# Tuning a nanobody against a DUF2835 protein

The target is a small DUF2835 domain-containing protein from Alteromonadaceae, and the sequence used here may be one domain of it. The binding site spans strands, helices and loops, mixing hydrophobic side chains with charged ones.

Target sequence: MQTFYFTLSLKYELCERLYIPGTNTVVMRADNGKRIQLPVRNLRPHVSPIGIKGRFRLIIDDNNKIKSFEKIA

Starting nanobody: EVQLVESGGGVVQPGGSLRLSCAASGFISDYYIMYWYRQAAGIERELIASILGDGPTRYVDSVKGRFTISRDNSENTMYLQMNSLRAEDTGLYYCAAGRLFRLSTEPDKEYWGQGTLVTVSS

Here is the predicted structure of the unmutated complex.
Amino acid sequence: MQTFYFTLSLKYELCERLYIPGTNTVVMRADNGKRIQLPVRNLRPHVSPIGIKGRFRLIIDDNNKIKSFEKIA
Amino acid sequence: EVQLVESGGGVVQPGGSLRLSCAASGFISDYYIMYWYRQAAGIERELIASILGDGPTRYVDSVKGRFTISRDNSENTMYLQMNSLRAEDTGLYYCAAGRLFRLSTEPDKEYWGQGTLVTVSS
Repeated sequence: MQTFYFTLSLKYELCERLYIPGTNTVVMRADNGKRIQLPVRNLRPHVSPIGIKGRFRLIIDDNNKIKSFEKIA
Repeated sequence: EVQLVESGGGVVQPGGSLRLSCAASGFISDYYIMYWYRQAAGIERELIASILGDGPTRYVDSVKGRFTISRDNSENTMYLQMNSLRAEDTGLYYCAAGRLFRLSTEPDKEYWGQGTLVTVSS
């Protein structure tokens, strides 16, 4: 199990790009500087009228399968 | 096109302070995160601090409470205030800018400065 943290402040206009047809994944930088590729389906539930803002925890298993991606603050 | 130029490095005694600057030429959007990295001789480059726009900031544990990253958007300049400097803080300090977020179909653009040397010695 690996855990990564993300501090996000993405304006709503940027979040609209998550819905572009043919868009399956994004790349984001974790708090430790590593680039992590995530499916857009993990981000869409966090979109609000103010965009995506907060701190998020990603948990993946030893096979790089996503166990959870949750807002924690 | 963006160019990053660091300044403010120098020689300082343990316990002393330095303020590094990173001037950016060109536009850096709100979707870019700016970083300070440092590299001691013989060691891989280490991320030490980051800032997204004019707030959220992150620090590695070894510099928390001693270093402060800030950004002046009106001057397109990022700063690193380094207090209570120690010998282990000696190294080449780089600023960088990269995308906090991108679609996987978009190019990964990343910008680096040339580095400014900080030496902490008695």

All structures and binding changes here come from a structure prediction model and its interface score, not from lab measurements. Residues are numbered sequentially along each chain, rather than by an antibody scheme. Each round mutates the best design so far, and mutations are always in the binder, whose binding loops are CDR1, CDR2 and CDR3.

## Round 1: R58→W, R99→D and S104→V

What happens with tryptophan at CDR2 position 58, plus aspartate and valine in CDR3?

Result: Predicted affinity is lower, so the starting design stays. W58 loses a salt bridge to target D31 and a hydrogen bond to target T7. V104 keeps its backbone bond to target T25 but lacks serine's hydroxyl bonds. These losses may outweigh D99 removing a positive charge near target R17.

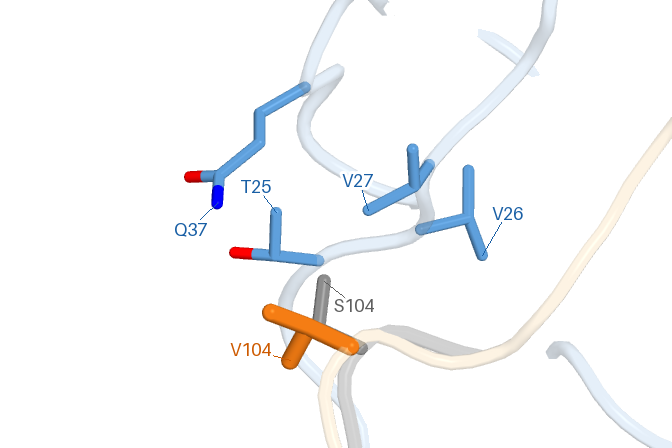
S104→V beside target T25, V26 and V27, with the old side chain gray, the new one orange and target residues blue. Here and below, any dashes link polar atoms that lie close in one sampled model; a bond that most other predictions lack is treated as absent in the text.

## Round 2: D30→Q, Y31→N and L52→M

How do two amides in CDR1 and a methionine in CDR2 fare?

Result: The score is about the same, and the mutations are not kept. Q30 gives up a salt bridge to target K11, while N31 still touches target L14. M52 reaches target T7 and L8, so gains and losses may cancel.

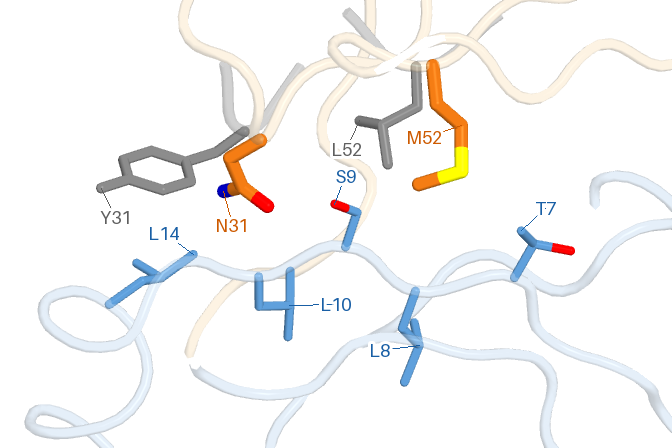
L52→M and Y31→N with target T7, L8, S9 and L14.

## Round 3: R58→N, R99→P and L103→I

What if two arginines become asparagine and proline, and a CDR3 leucine becomes isoleucine?

Result: The variant scores below the starting design. I103 preserves the contacts with target R17 and T23, and P99 only grazes target R29. N58 loses the bonds to target T7 and D31, one plausible cost.

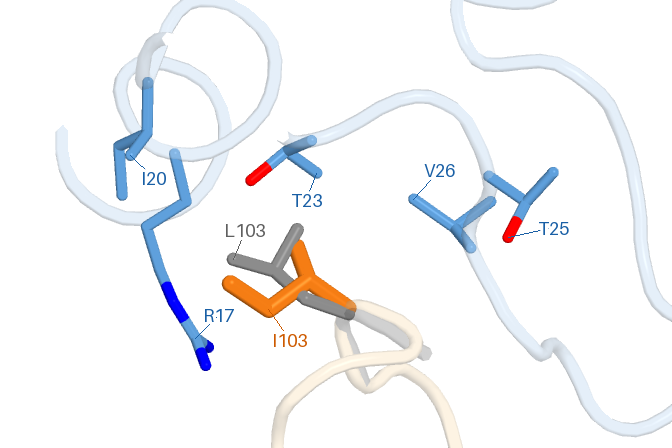
L103→I near target R17 and T23.

## Round 4: R99→Q and L100→M

Do glutamine and methionine suit these neighboring CDR3 positions?

Result: Computed binding goes up, and both mutations carry forward. Q99 removes the positive charge near target R17 and makes a backbone hydrogen bond to target R29. M100 retains its own backbone bond to that residue and extends its contacts from target L8 to S9 and L10. Less repulsion and a longer, flexible side chain could both contribute.

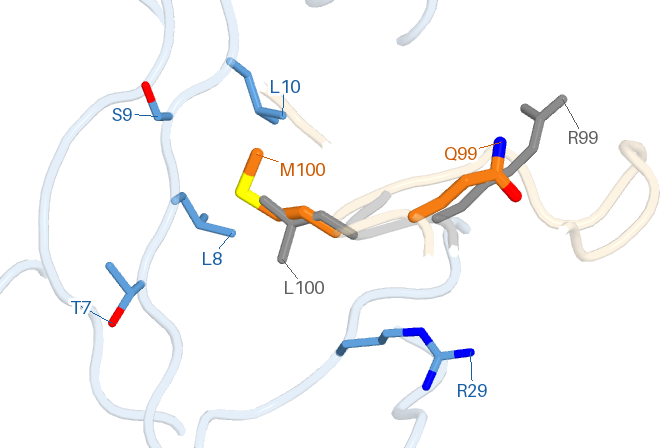
L100→M and R99→Q with target L8, S9, L10 and R29.

## Round 5: M100→Q, R102→T and T105→G

How does CDR3 respond to glutamine, threonine and glycine at these positions?

Result: This design is inferior by the score. Q100 adds a hydrogen bond to the backbone of target S9, but T102 no longer lies against target V27, keeping only the backbone bond. Binder E110 also loses its salt bridge to target R35. Position 105 has no lasting contact either way.

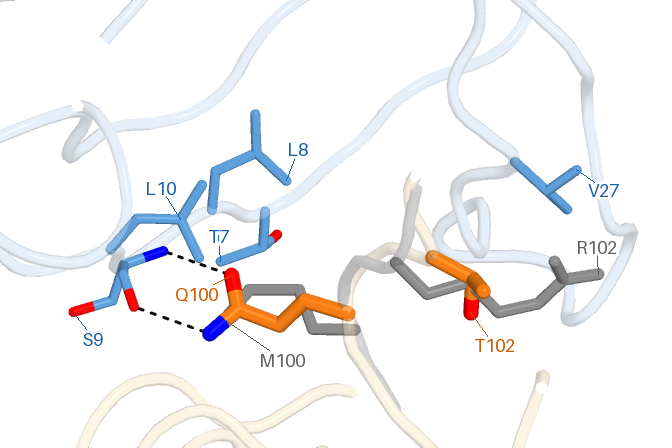
M100→Q and R102→T with target L8, S9, L10 and V27.

## Round 6: R58→E and R102→S

What comes of trading two arginines for glutamate and serine?

Result: Predicted affinity is far lower, and the model cannot place the binder reliably. The old contacts suggest why: glutamate could repel target D31, which R58 pairs with, and serine offers little surface to target V27.

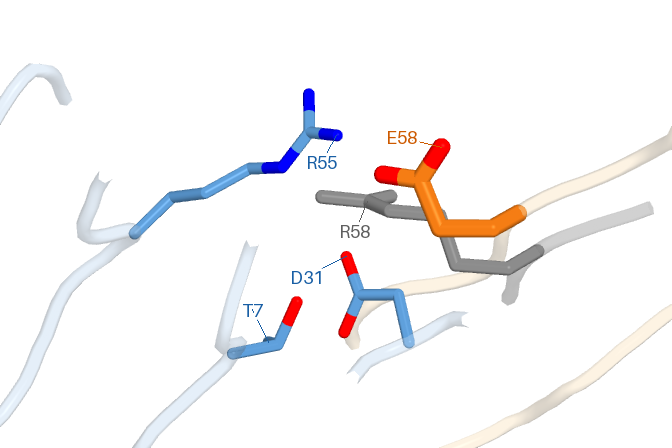
R58→E with target T7, D31 and R55.

## Round 7: E110→R

What does reversing one CDR3 charge do?

Result: Computed binding goes down. E110 forms salt bridges with target R29 and R35, whereas R110 loses both and puts a positive charge beside the former. As a lone mutation, this is good evidence that the position favors an acid.

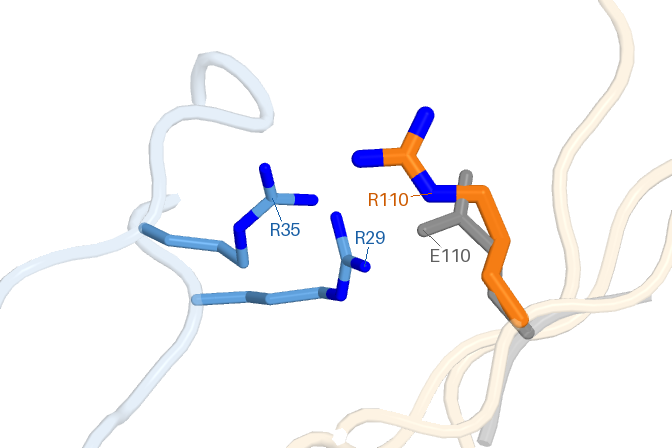
E110→R with target R29 and R35.

## Round 8: Y35→E, R58→Y and E110→W

What if CDR1 gains an acid while positions 58 and 110 turn aromatic?

Result: The combination scores below the best design so far. E35 gains a salt bridge to target R29, but W110 forfeits those to target R29 and R35, and Y58 the one to target D31. Both rings touch the target, apparently without making up for the lost charge pairs.

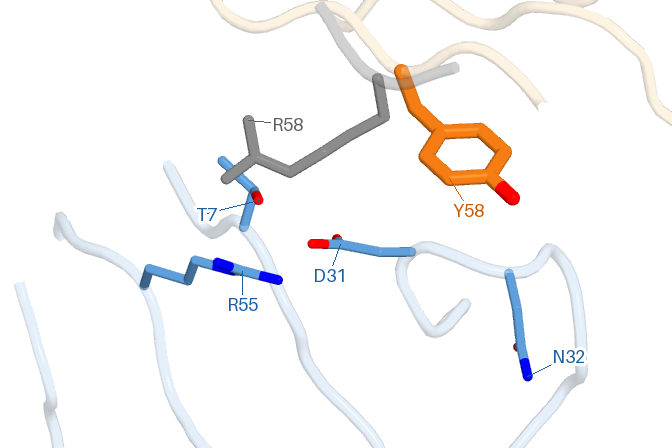
R58→Y with target D31, N32 and R55.

## Round 9: R102→M, L103→Y and E110→W

How do a methionine and two aromatic residues work in CDR3?

Result: The variant is far inferior by the score, with no dependable binding arrangement to inspect. The original residues contact target V27, R17, T23, R29 and R35, so the mutations may disturb too much of the loop's hold at once.

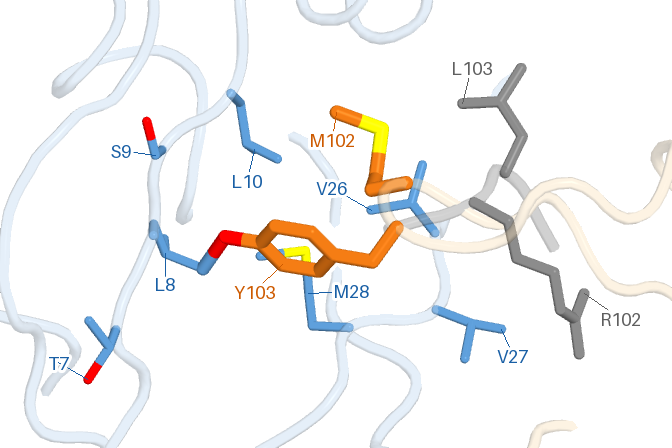
R102→M and L103→Y with target L8, L10, V26, V27 and M28.

## Round 10: R58→L, M100→D and R102→F

What follows when two arginines turn hydrophobic and methionine becomes an acid?

Result: Computed binding goes down sharply, and the binder's placement is uncertain. Leucine cannot form a salt bridge with target D31, and aspartate is probably costly to bury beside target L8 and L10. The effect of F102 cannot be separated out.

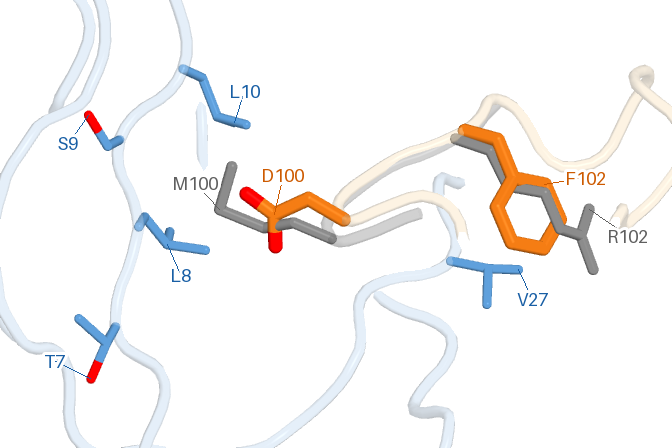
M100→D and R102→F with target L8, S9, L10 and V27.

## Round 11: Y31→D

Does aspartate suit the place of this CDR1 tyrosine?

Result: Predicted affinity is higher, and the mutation is kept. Tyrosine rests against target L14, while the binder's new D31 hardly reaches it, so contacts do not explain the gain. An extra negative charge may suit a site that includes target K11 and R17.

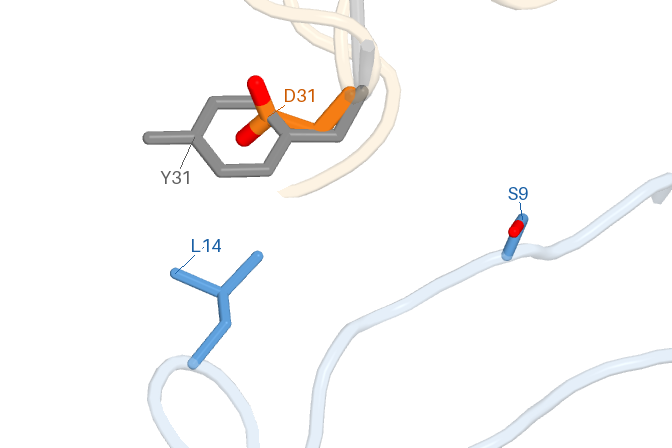
Y31→D with target S9 and L14.

## Round 12: R58→K and S104→A

What is the effect of two conservative swaps, to lysine and alanine?

Result: The pair scores below the best design so far. K58 keeps the salt bridge to target D31 but loses the hydrogen bond to target T7. A104 keeps the backbone bond to target T25 but loses the hydroxyl bonds. Either loss could matter.

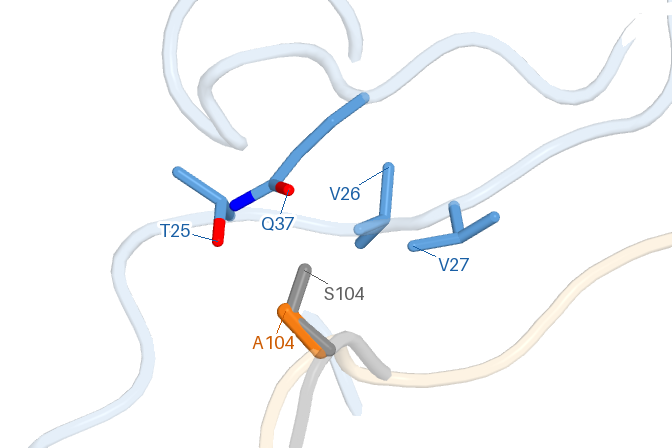
S104→A with target T25, V26 and V27.

## Round 13: G53→S, F101→L and S104→A

What if the same alanine comes with a serine in CDR2 and a leucine in CDR3?

Result: This design is superior by the score, and all three mutations carry forward. L101 retains phenylalanine's contacts with target L10, V26 and M28, dropping L14 and L18. S53 makes no stable contact, though binder D54 gains a hydrogen bond to target S9. A104 again lacks the hydroxyl bonds, suggesting that they are dispensable and that lysine is the likelier liability in round 12.

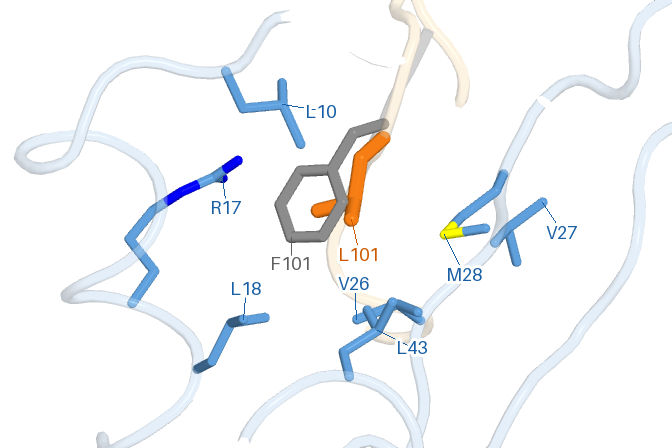
F101→L among target L10, L18, V26 and M28.

## Round 14: L52→R, L101→Q and E106→S

How does the design fare with arginine and glutamine for two leucines, and serine for a glutamate?

Result: Predicted affinity is much lower, and no trustworthy pose emerges. L52 had lain along target T7, L8 and S9, L101 had sat among hydrophobic residues, and E106 had paired with target R17. Losing both nonpolar contact and a salt bridge is a likely cause.

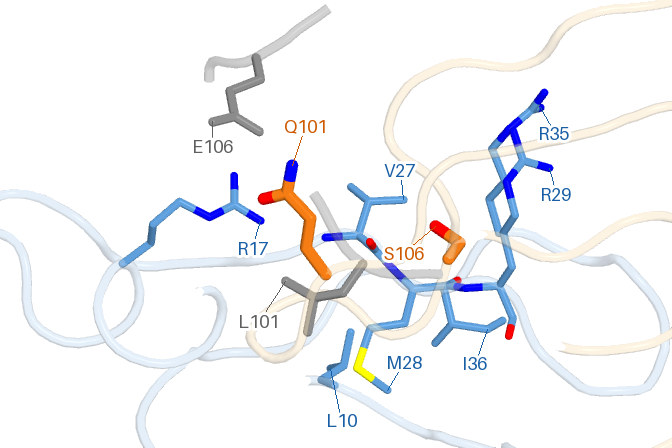
L101→Q and E106→S, overlaid on the earlier design's pose, with target L10, R17 and M28.

## Round 15: D54→W and L101→Q

What about that glutamine together with a tryptophan in CDR2?

Result: The variant scores far below the best design so far. Q101 hydrogen-bonds to the backbone of target T7 and S9 but leaves target V26. W54 loses a hydrogen bond to target S9 and a salt bridge to target K53. An amide seems poorly suited to position 101, although neither round isolates it.

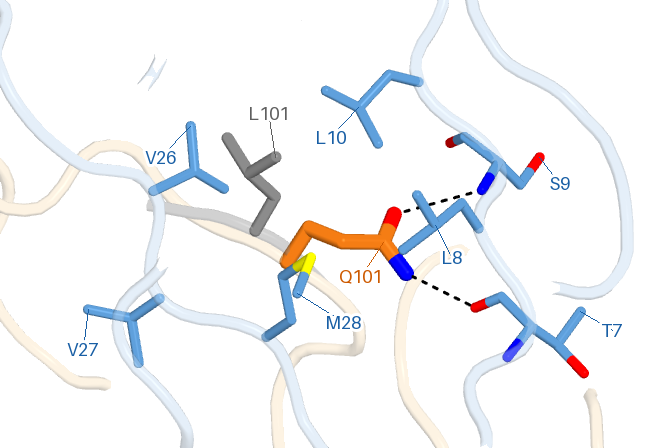
L101→Q with target T7, S9, L10, V26 and M28.

## Round 16: R58→Y and R102→A

What do tyrosine and alanine do in place of these arginines?

Result: Computed binding goes down. Y58 touches target D31 and N32 without a salt bridge, and A102 holds target V27 only through the backbone. As in round 5, a shorter residue at 102 coincides with binder E110 losing target R35, a possible indirect cost.

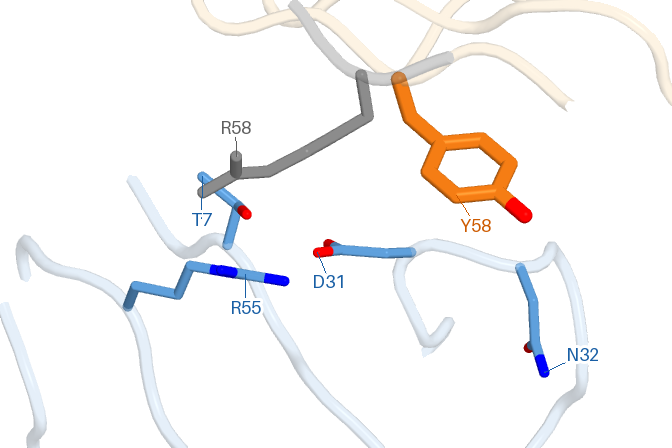
R58→Y beside target D31, N32 and R55.

## Round 17: A104→P

How does proline behave at this CDR3 position?

Result: Predicted affinity is essentially unchanged, and alanine stays. Proline has no backbone NH, and the hydrogen bond to target T25 disappears. Added contact with target V26 may compensate.

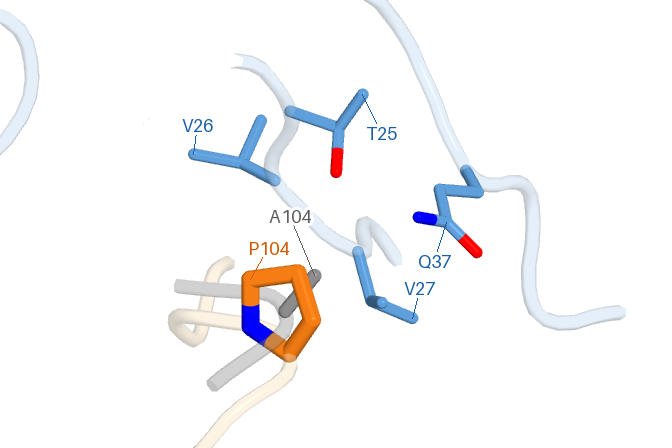
A104→P with target T25 and V26.

## Round 18: G98→T and Q99→S

What happens with two small hydroxyl side chains early in CDR3?

Result: The pair is inferior by the score. T98 makes closer contact with target R29 than glycine does, but position 99 loses its backbone hydrogen bond to that arginine, and binder D108 loses its salt bridge to it. Those polar interactions are probably worth more than the new contact.

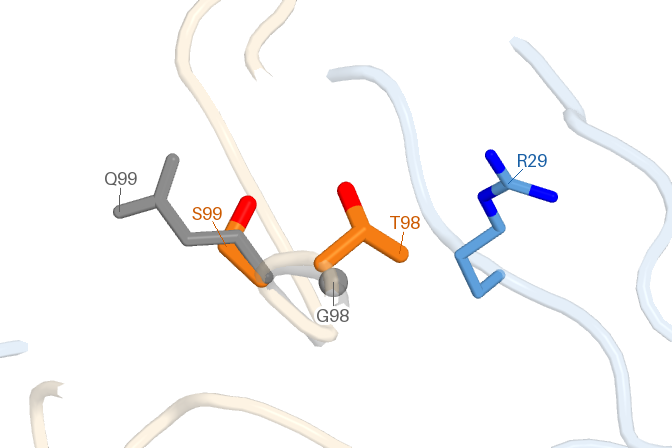
Q99→S and G98→T around target R29.

## Round 19: L101→F

What does restoring the original phenylalanine do?

Result: Predicted affinity is lower, so leucine stays. F101 touches target L10, V26 and M28, as leucine does, and adds target L18. This single reversal supports a role for leucine in the gain of round 13. The contacts do not show why, though the ring may fit less comfortably.

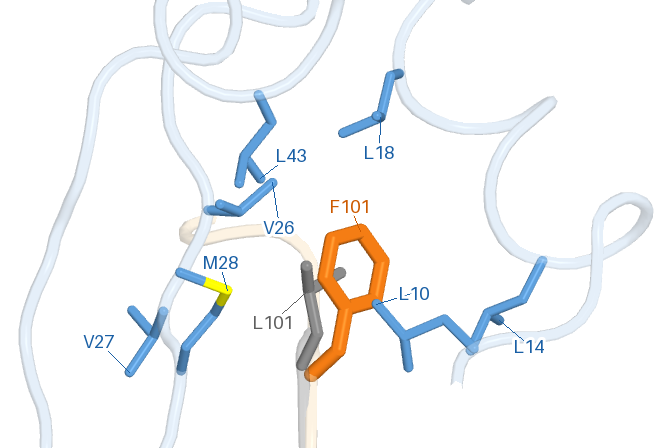
L101→F among target L10, L18, V26 and M28.

## The final design: Y31→D, G53→S, R99→Q, L100→M, F101→L and S104→A

The design from round 13 is the best overall. It scores far above the starting nanobody, and its interface is predicted with confidence.

Final sequence: EVQLVESGGGVVQPGGSLRLSCAASGFISDDYIMYWYRQAAGIERELIASILSDGPTRYVDSVKGRFTISRDNSENTMYLQMNSLRAEDTGLYYCAAGQMLRLATEPDKEYWGQGTLVTVSS

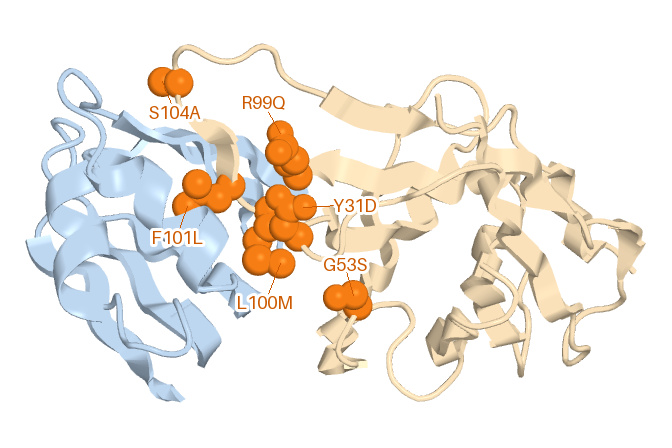
The whole final complex, with the target pale blue, the binder pale orange and the side chains that differ from the start as orange spheres.

## What this target wants from a binder

The predictions favor a CDR3 whose backbone, at positions 100, 102 and 104, hydrogen-bonds along the target strand at R29, V27 and T25. Its center should be hydrophobic, with methionine at 100 against target L8 to L10, and leucine in preference to phenylalanine at 101 against target L10, V26 and M28. Binder L103 and L52 add nonpolar contact, while position 104 tolerates alanine or proline.

Around that core, the favored design meets the target's basic residues with acids: binder D30 pairs with target K11, D54 with target K53, E106 with target R17, and D108 and E110 with target R29 and R35. Aspartate is also preferred to tyrosine at binder position 31, and neutral glutamine at 99 does well alongside M100. Arginine looks worth keeping at 58, facing target D31, and at 102, over target V27. Every variant replacing either scores lower, although always with other mutations present.

The predictions argue against a positive charge at 110 and, less directly, against polar residues at 100 or 101 and trading salt bridges for aromatic bulk.